Interviewer: The target is a bacterial PqqD family protein, with this sequence: MEFKRHVKWRTEKFGAVIFETLKEKLFITNDIGADILKGIGEGKAADEIVRELAEIYNCDKAVIQKDVNEYIASLTQNGIIAGETE

The starting binder is this nanobody: QVQLQESGGGSVQAGGSLTLSCAASGYTDSIYLVGWFRQAPGKENEGVAAIRWRTGTTTYADSVKGRFTISRDNAKDTVYLRMNSLKPEDTAIYYCASAPDFGGKLIVEMYWGQGTQVTVSS

Modelled complex:
């Protein structure tokens, strides 16, 4: 997974802001969403992100896996990340 | 859906002041956050200021702290950006954007207004 060239994002106190510059779309995330963006930017795979989040938030890995999967699908659908990483 | 209408842009000399308005209409009870963003010619969009709808908590970009104030008029569902001590580098198109409540999700799309031009001359 990697960010598309037309995407800029940064952390904020409330989470993160994502700007998709081709379609001029703007998104915000919560803190968990921002942590996932950091993992993607560091080149981590989804399963590594899930393990780290489960540890950080001390919660069930299956719940985090579902949230991460839905979030990644939304990022892909909105043109923020490549749906197929190479 | 929430609809946004910006106003208050214009031209001013350096050191001057302007107040931008962002009127929200539609389903405003679901608003989580409203923010002002700007884009100068040849530069990327940057966040300027934001206000949490329910709490009134504000945030500012370092470049505008102490000069700009974001506020909300609860009675009118209107957000203001008071800009004082304006500099030529504040010249940009200013956009108001709103985000709905996350509703259990980790990400939501913000909705932009049309933008209003601010020009600060030397």
């Amino acid at each position: 997974m990697e960010f598309k060239r037309h995407v800029k994002w940064r952390t904020e106190k409330f989470g993160a802001v994502i700007f998709e510059t081709l379609k001029e779309k703007l998104f915000i995330t919560n803190d968990i969403g921002a942590d996932i963006l950091k993992g993607i930017g560091e080149g981590k795979a989804a399963d590594e992100i899930v393990r780290e989040l489960a540890e950080i938030y001390n919660c069930d890995k299956a719940v985090i896996q579902k949230d991460v999967n839905e979030y990644i699908a939304s990022l892909t659908q909105n043109g923020i990340i490549a749906g197929e990483t190479e | 859906q929430v609809q946004l209408q910006e106003s208050g842009g214009g031209s001013v000399q350096a050191g001057g002041s302007l107040t931008l308005s962002c009127a929200a209409s539609g389903y405003t009870d679901s608003i989580y956050l409203v923010g002002w963003f700007r884009q100068a010619p040849g530069k990327e969009n940057e966040g300027v200021a934001a206000i949490r709808w329910r709490t009134g908590t504000t945030t500012y970009a370092d470049s505008v702290k102490g000069r700009f104030t974001i506020s909300r008029d609860n009675a009118k569902d209107t957000v203001y950006l008071r800009m004082n001590s304006l500099k030529p580098e504040d010249t940009a198109i200013y956009y108001c954007a709103s985000a709905p409540d996350f509703g259990g999700k980790l990400i939501v799309e913000m909705y932009w207004g049309q933008g209003t031009q601010v020009t600060v001359s030397s």

How does it sit on the target?

Designer: Its CDR3 runs along a target strand, with backbone hydrogen bonds from Val108 and Met110 to the target's Ile28 and Leu26. The binder's Leu106 and Ile107 reach a helix at target Tyr71, while CDR1 meets target Phe14 and Ile28. Numbering is sequential along each chain, not an antibody scheme. All structures and outcomes here are computed, with no binding measured.

Interviewer: What about mutating the binder's leucine 33 to isoleucine and isoleucine 107 to phenylalanine?

Designer: Leu33 touches target Phe14, and Ile107 lies against target Phe27, Thr29 and Tyr71. Predicted affinity decreases. The new ring also reaches target Ser74, Leu75 and Ile80, but the binder's Ala99 and Val108 stop packing against target Ile28, which Ile33 now touches. The added bulk may unseat CDR3.

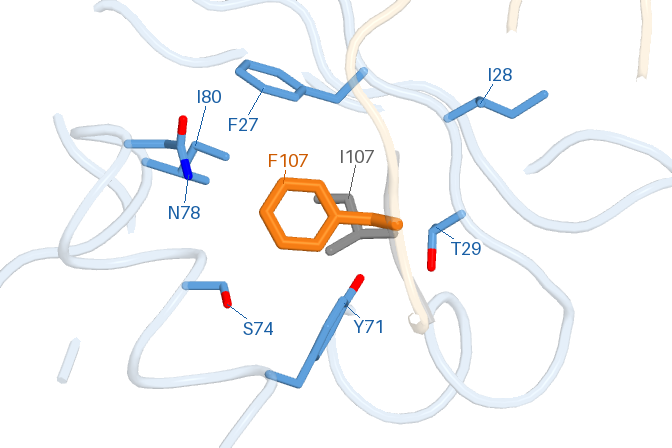
Isoleucine 107 to phenylalanine, with the old side chain gray, the new one orange, and target residues including Phe27, Thr29 and Tyr71 blue. Here and below, any dashes link polar atoms that lie close in one sampled model; the text follows the consensus of the predictions, so the two can differ.

Interviewer: And valine 108 to methionine?

Designer: Val108 both rests against target Ile28 and bonds to its backbone. This variant is computed to be unfavorable. Methionine keeps only the hydrogen bond, perhaps because its flexible chain settles poorly along the strand.

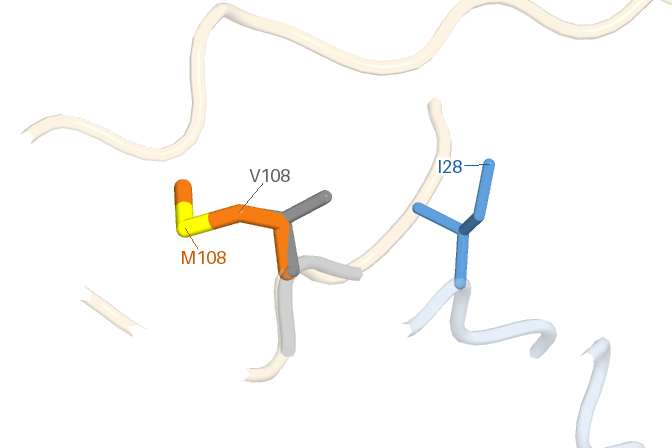
Valine 108 to methionine, beside target Ile28.

Interviewer: What does lysine 105 to proline do?

Designer: Lys105, in CDR3, only grazes target Asn30. Predicted affinity decreases sharply, and the binder cannot be placed reliably. Proline may force the loop's backbone into an unsuitable shape.

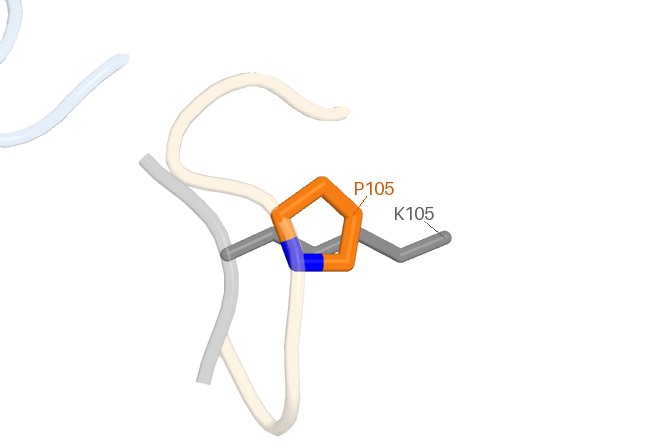
Lysine 105 to proline, with no target residue near enough to draw.

Interviewer: How about threonine 59 to tyrosine with valine 108 to tyrosine?

Designer: Thr59, in CDR2, just brushes target Lys13, and Val108 sits on target Ile28. Predicted affinity increases, making this the running best. Tyr59 lies against target Lys13 and Phe14, and Tyr108 keeps the backbone bond. The binder's Ala50 now meets target Phe14 and its Asn45 bonds to target Arg10, though a salt bridge to target Lys8 goes. Covering the greasy Phe14 ring probably helps, but neither mutation can be credited alone.

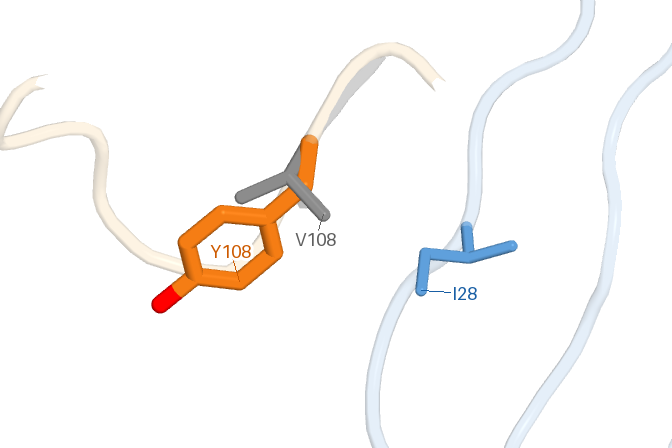
Valine 108 to tyrosine, beside target Ile28.

Interviewer: With both tyrosines carried forward, what about leucine 33 to isoleucine alone?

Designer: Leu33 now spans target Phe14 and Ile28. The mutation is computed to be strongly unfavorable. Isoleucine retains only Phe14 here, suggesting that branching nearer the backbone fits this space less well.

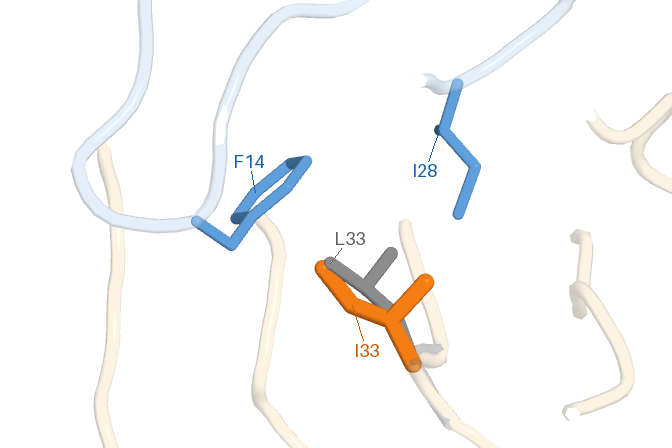
Leucine 33 to isoleucine near target Phe14 and Ile28, with the old binder laid onto the new pose.

Interviewer: And tyrosine 59 to serine with tyrosine 108 to leucine?

Designer: Tyr59 covers target Lys13 and Phe14, while Tyr108 pairs with the backbone of target Ile28. Predicted affinity decreases greatly. No dependable arrangement emerges, so blaming the loss of either ring is conjecture.

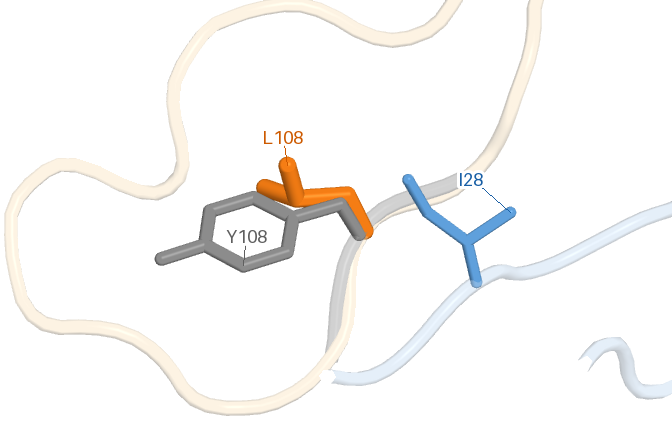
Tyrosine 108 to leucine, beside target Ile28.

Interviewer: What of lysine 105 to threonine with glutamate 109 to aspartate?

Designer: Lys105 now skims target Glu70 and Tyr71, and Glu109 lies along target Lys25 and Phe27. The pair is computed to be highly unfavorable, and the binder's placement becomes uncertain. Aspartate may be too short for those contacts, though threonine could also disturb the loop.

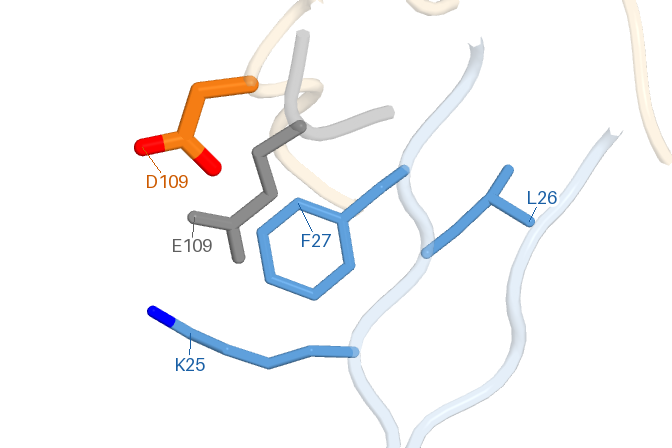
Glutamate 109 to aspartate, near target Lys25, Leu26 and Phe27.

Interviewer: Suppose we change tyrosine 32 to aspartate and tyrosine 59 to phenylalanine?

Designer: Tyr32, in CDR1, leans on target Ile28, and Tyr59 on target Lys13 and Phe14. Predicted affinity decreases steeply. Phe59 keeps its partners, but Asp32 makes no lasting contact. A short, charged group is a poor neighbor for isoleucine, which is a plausible cause, although the hydroxyl lost at 59 may matter too.

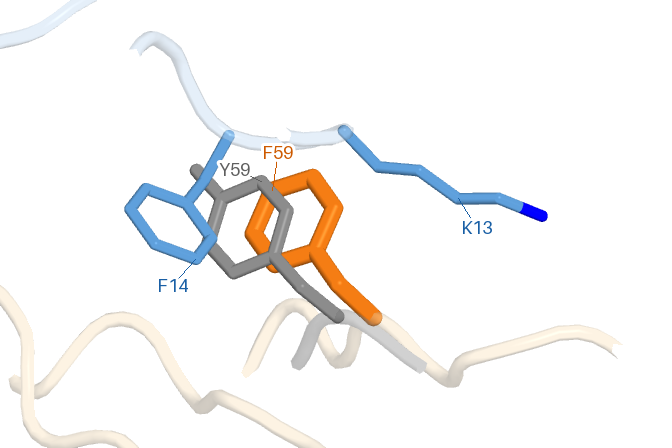
Tyrosine 59 to phenylalanine, beside target Lys13 and Phe14.

Interviewer: And tyrosine 59 to proline with tyrosine 108 to leucine?

Designer: The first tyrosine meets target Lys13 and Phe14, the second target Ile28. This variant is computed to be very unfavorable. Both replacements keep those contacts, yet the binder's Tyr32 and Ala99 leave target Ile28, and its Leu106 leaves target Ile32. The cost seems to spread through the surrounding hydrophobic interface.

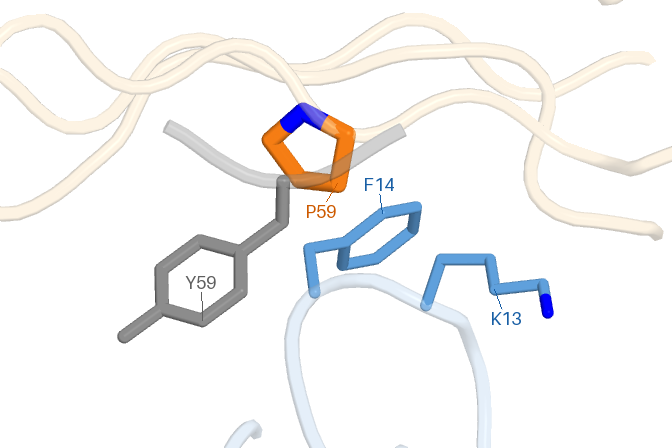
Tyrosine 59 to proline, beside target Lys13 and Phe14.

Interviewer: What happens with alanine 99 to serine?

Designer: Ala99, in CDR3, sets its methyl against target Ile28. Predicted affinity decreases sharply, with no trustworthy complex to inspect. Burying a hydroxyl against that nonpolar surface is probably costly.

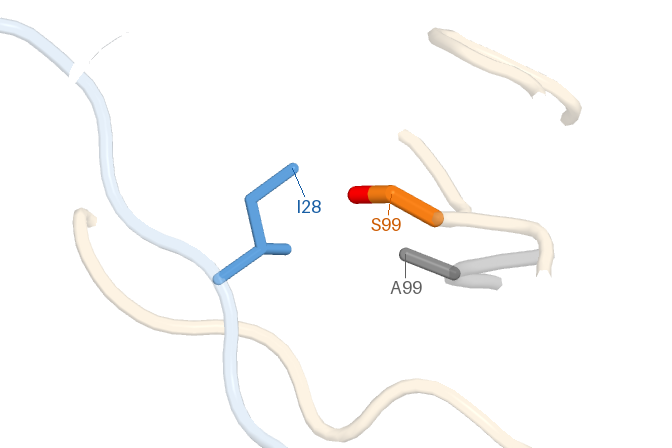
Alanine 99 to serine, beside target Ile28.

Interviewer: How about tyrosine 59 to arginine with lysine 105 to serine?

Designer: Tyr59 rests on target Lys13 and Phe14, while Lys105 hardly reaches target Glu70 and Tyr71. The combination is computed to be strongly unfavorable. Arg59 keeps its neighbors and adds a hydrogen bond to the Lys13 backbone, and Ser105 bonds to target Ser74. However, the binder's Leu33 loses target Phe14 and its Ala99 loses target Ile28. The polar gains apparently do not repay the hydrophobic losses.

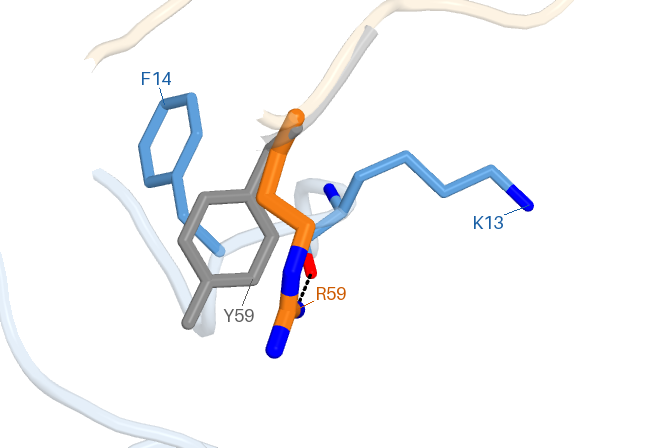
Tyrosine 59 to arginine, beside target Lys13 and Phe14.

Interviewer: And lysine 105 to arginine with leucine 106 to proline?

Designer: Lys105 skirts the target helix. Leu106 touches target Ile32, Asp67 and Tyr71, and its backbone bonds to target Thr29. Predicted affinity decreases. Arg105 bonds to target Gln77, while Pro106 keeps Thr29 and Tyr71 but trades Ile32 and Asp67 for target Ser74. Leucine's longer reach may be what is missing.

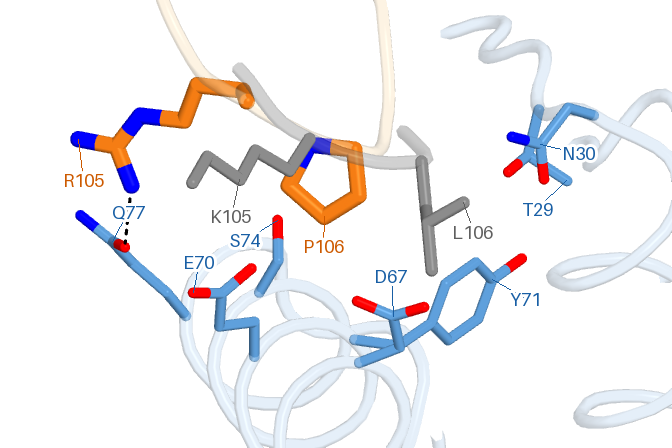
Leucine 106 to proline and lysine 105 to arginine, near target residues including Thr29, Tyr71, Ser74 and Gln77.

Interviewer: What does tyrosine 108 to asparagine do?

Designer: Tyr108 pairs with target Ile28, backbone to backbone. Predicted affinity decreases greatly. Asparagine preserves that bond, while the binder's Asn45 loses a hydrogen bond to target Arg10. The side chain at 108 evidently matters in the prediction, but its own contacts do not explain why.

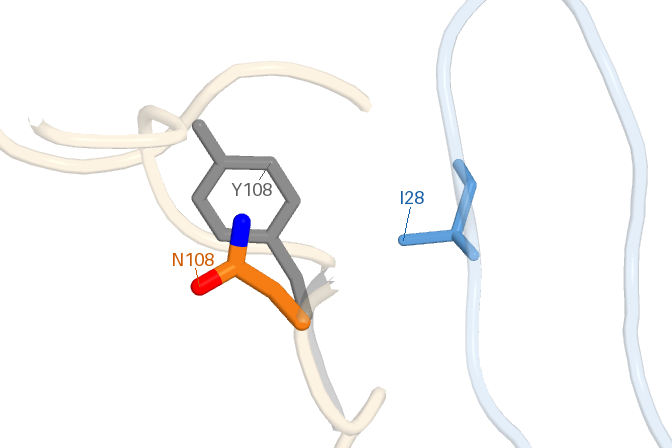
Tyrosine 108 to asparagine, beside target Ile28.

Interviewer: And alanine 50 to phenylalanine?

Designer: Ala50, in CDR2, touches target Phe14. The mutation is computed to be favorable and joins the running best. Phe50 has the same partner, and contacts elsewhere are unchanged. An aromatic ring likely covers more of Phe14 than a methyl can.

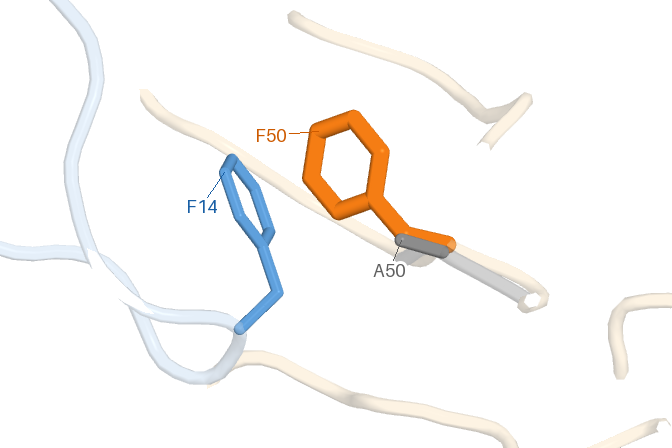
Alanine 50 to phenylalanine, beside target Phe14.

Interviewer: From there, what about methionine 110 to tryptophan?

Designer: Met110 lies across target Leu26 and Ile28 and bonds to the Leu26 backbone. Predicted affinity decreases steeply. Tryptophan keeps all of that, but the binder's Lys105 loses a salt bridge it makes with target Asp67 in the running best. The rigid ring may displace CDR3, though the local contacts offer no clear cause.

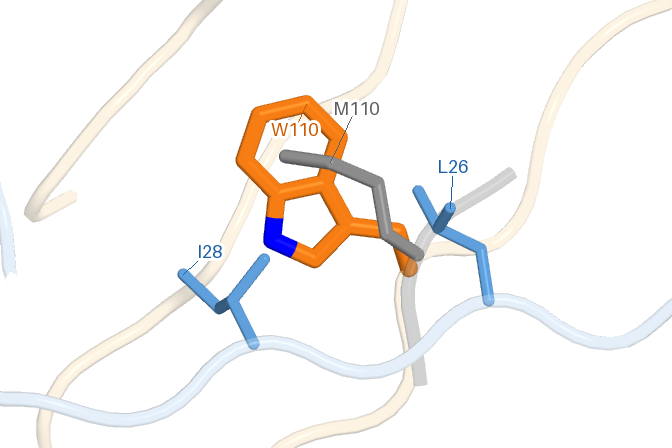
Methionine 110 to tryptophan, beside target Leu26 and Ile28.

Interviewer: How about phenylalanine 50 to tyrosine with tyrosine 59 to histidine?

Designer: Both existing rings touch target Phe14, and Tyr59 also meets target Lys13. This variant is computed to be highly unfavorable. Tyr50 keeps Phe14, reaches target Glu12 and bonds to the Lys13 backbone. But His59 leaves Phe14, and the binder's Asn45 loses its hydrogen bonding to target Arg10. More polar rings may suit this patch poorly.

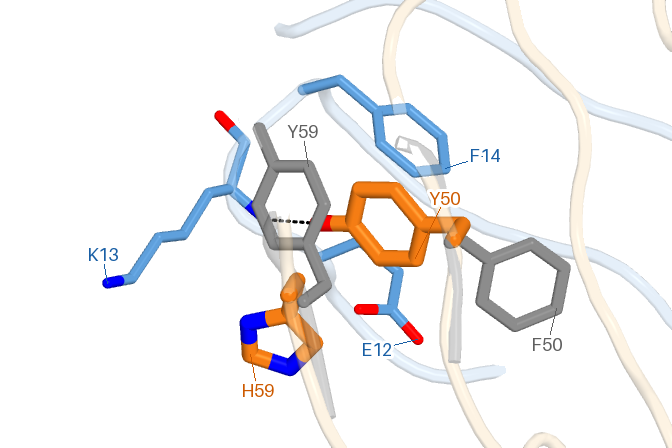
Phenylalanine 50 to tyrosine and tyrosine 59 to histidine near target Glu12, Lys13 and Phe14, with the old binder laid onto the new pose.

Interviewer: And phenylalanine 50 to glycine?

Designer: Phe50 sits against target Phe14. Predicted affinity decreases sharply. Glycine holds no stable contact, and a hydrogen bond to target Arg10 and the salt bridge to target Asp67 also go. This supports the idea that nonpolar bulk at 50 helps seat the binder.

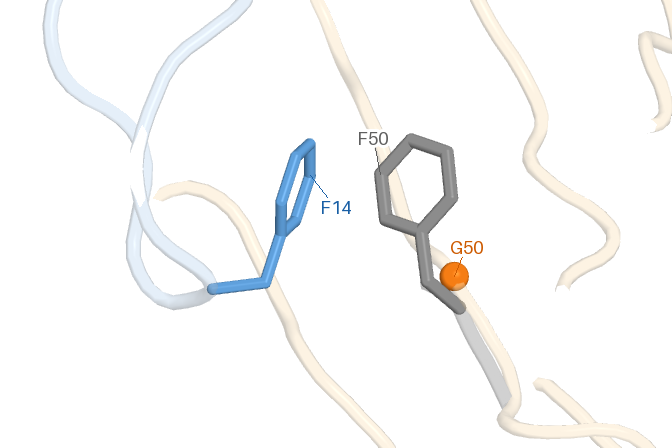
Phenylalanine 50 to glycine, beside target Phe14.

Interviewer: Where does that leave the design?

Designer: The overall best combines alanine 50 to phenylalanine, threonine 59 to tyrosine and valine 108 to tyrosine. Its predicted affinity is far above the start's, and its interface is confidently modelled. Its sequence is: QVQLQESGGGSVQAGGSLTLSCAASGYTDSIYLVGWFRQAPGKENEGVAFIRWRTGTTYYADSVKGRFTISRDNAKDTVYLRMNSLKPEDTAIYYCASAPDFGGKLIYEMYWGQGTQVTVSS

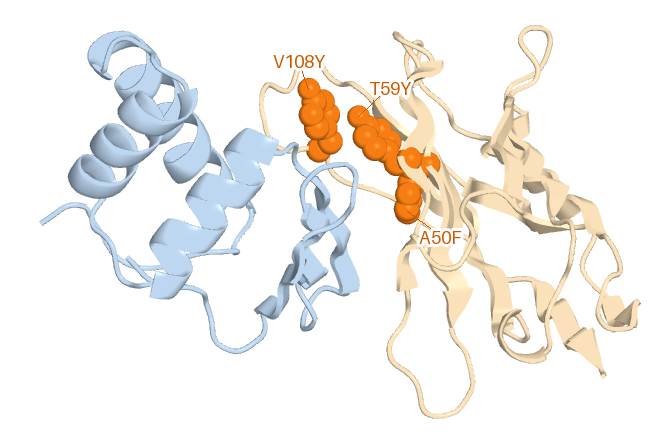
The whole final complex, with the target pale blue, the binder pale orange and the side chains that differ from the start as orange spheres.

Interviewer: What does this target want from a binder?

Designer: The predictions favor a CDR3 that pairs with the backbone of target Leu26 and Ile28, using tyrosine at 108 and methionine at 110. The binder's Tyr32, Leu33 and Ala99 supply nonpolar surface around that Ile28, while its Leu33, Phe50 and Tyr59 surround target Phe14. At the helix, the predictions favor the binder's Leu106 and Ile107 against target Tyr71, and its Lys105, which in the best design forms salt bridges with target Asp67 and Glu70.

They disfavor proline at 105, isoleucine at 33, glycine at 50, tryptophan at 110, and small polar side chains at 99 or 108. They also suggest that a new hydrogen bond is a poor trade when it costs hydrophobic contact with the target's Phe14 or Ile28.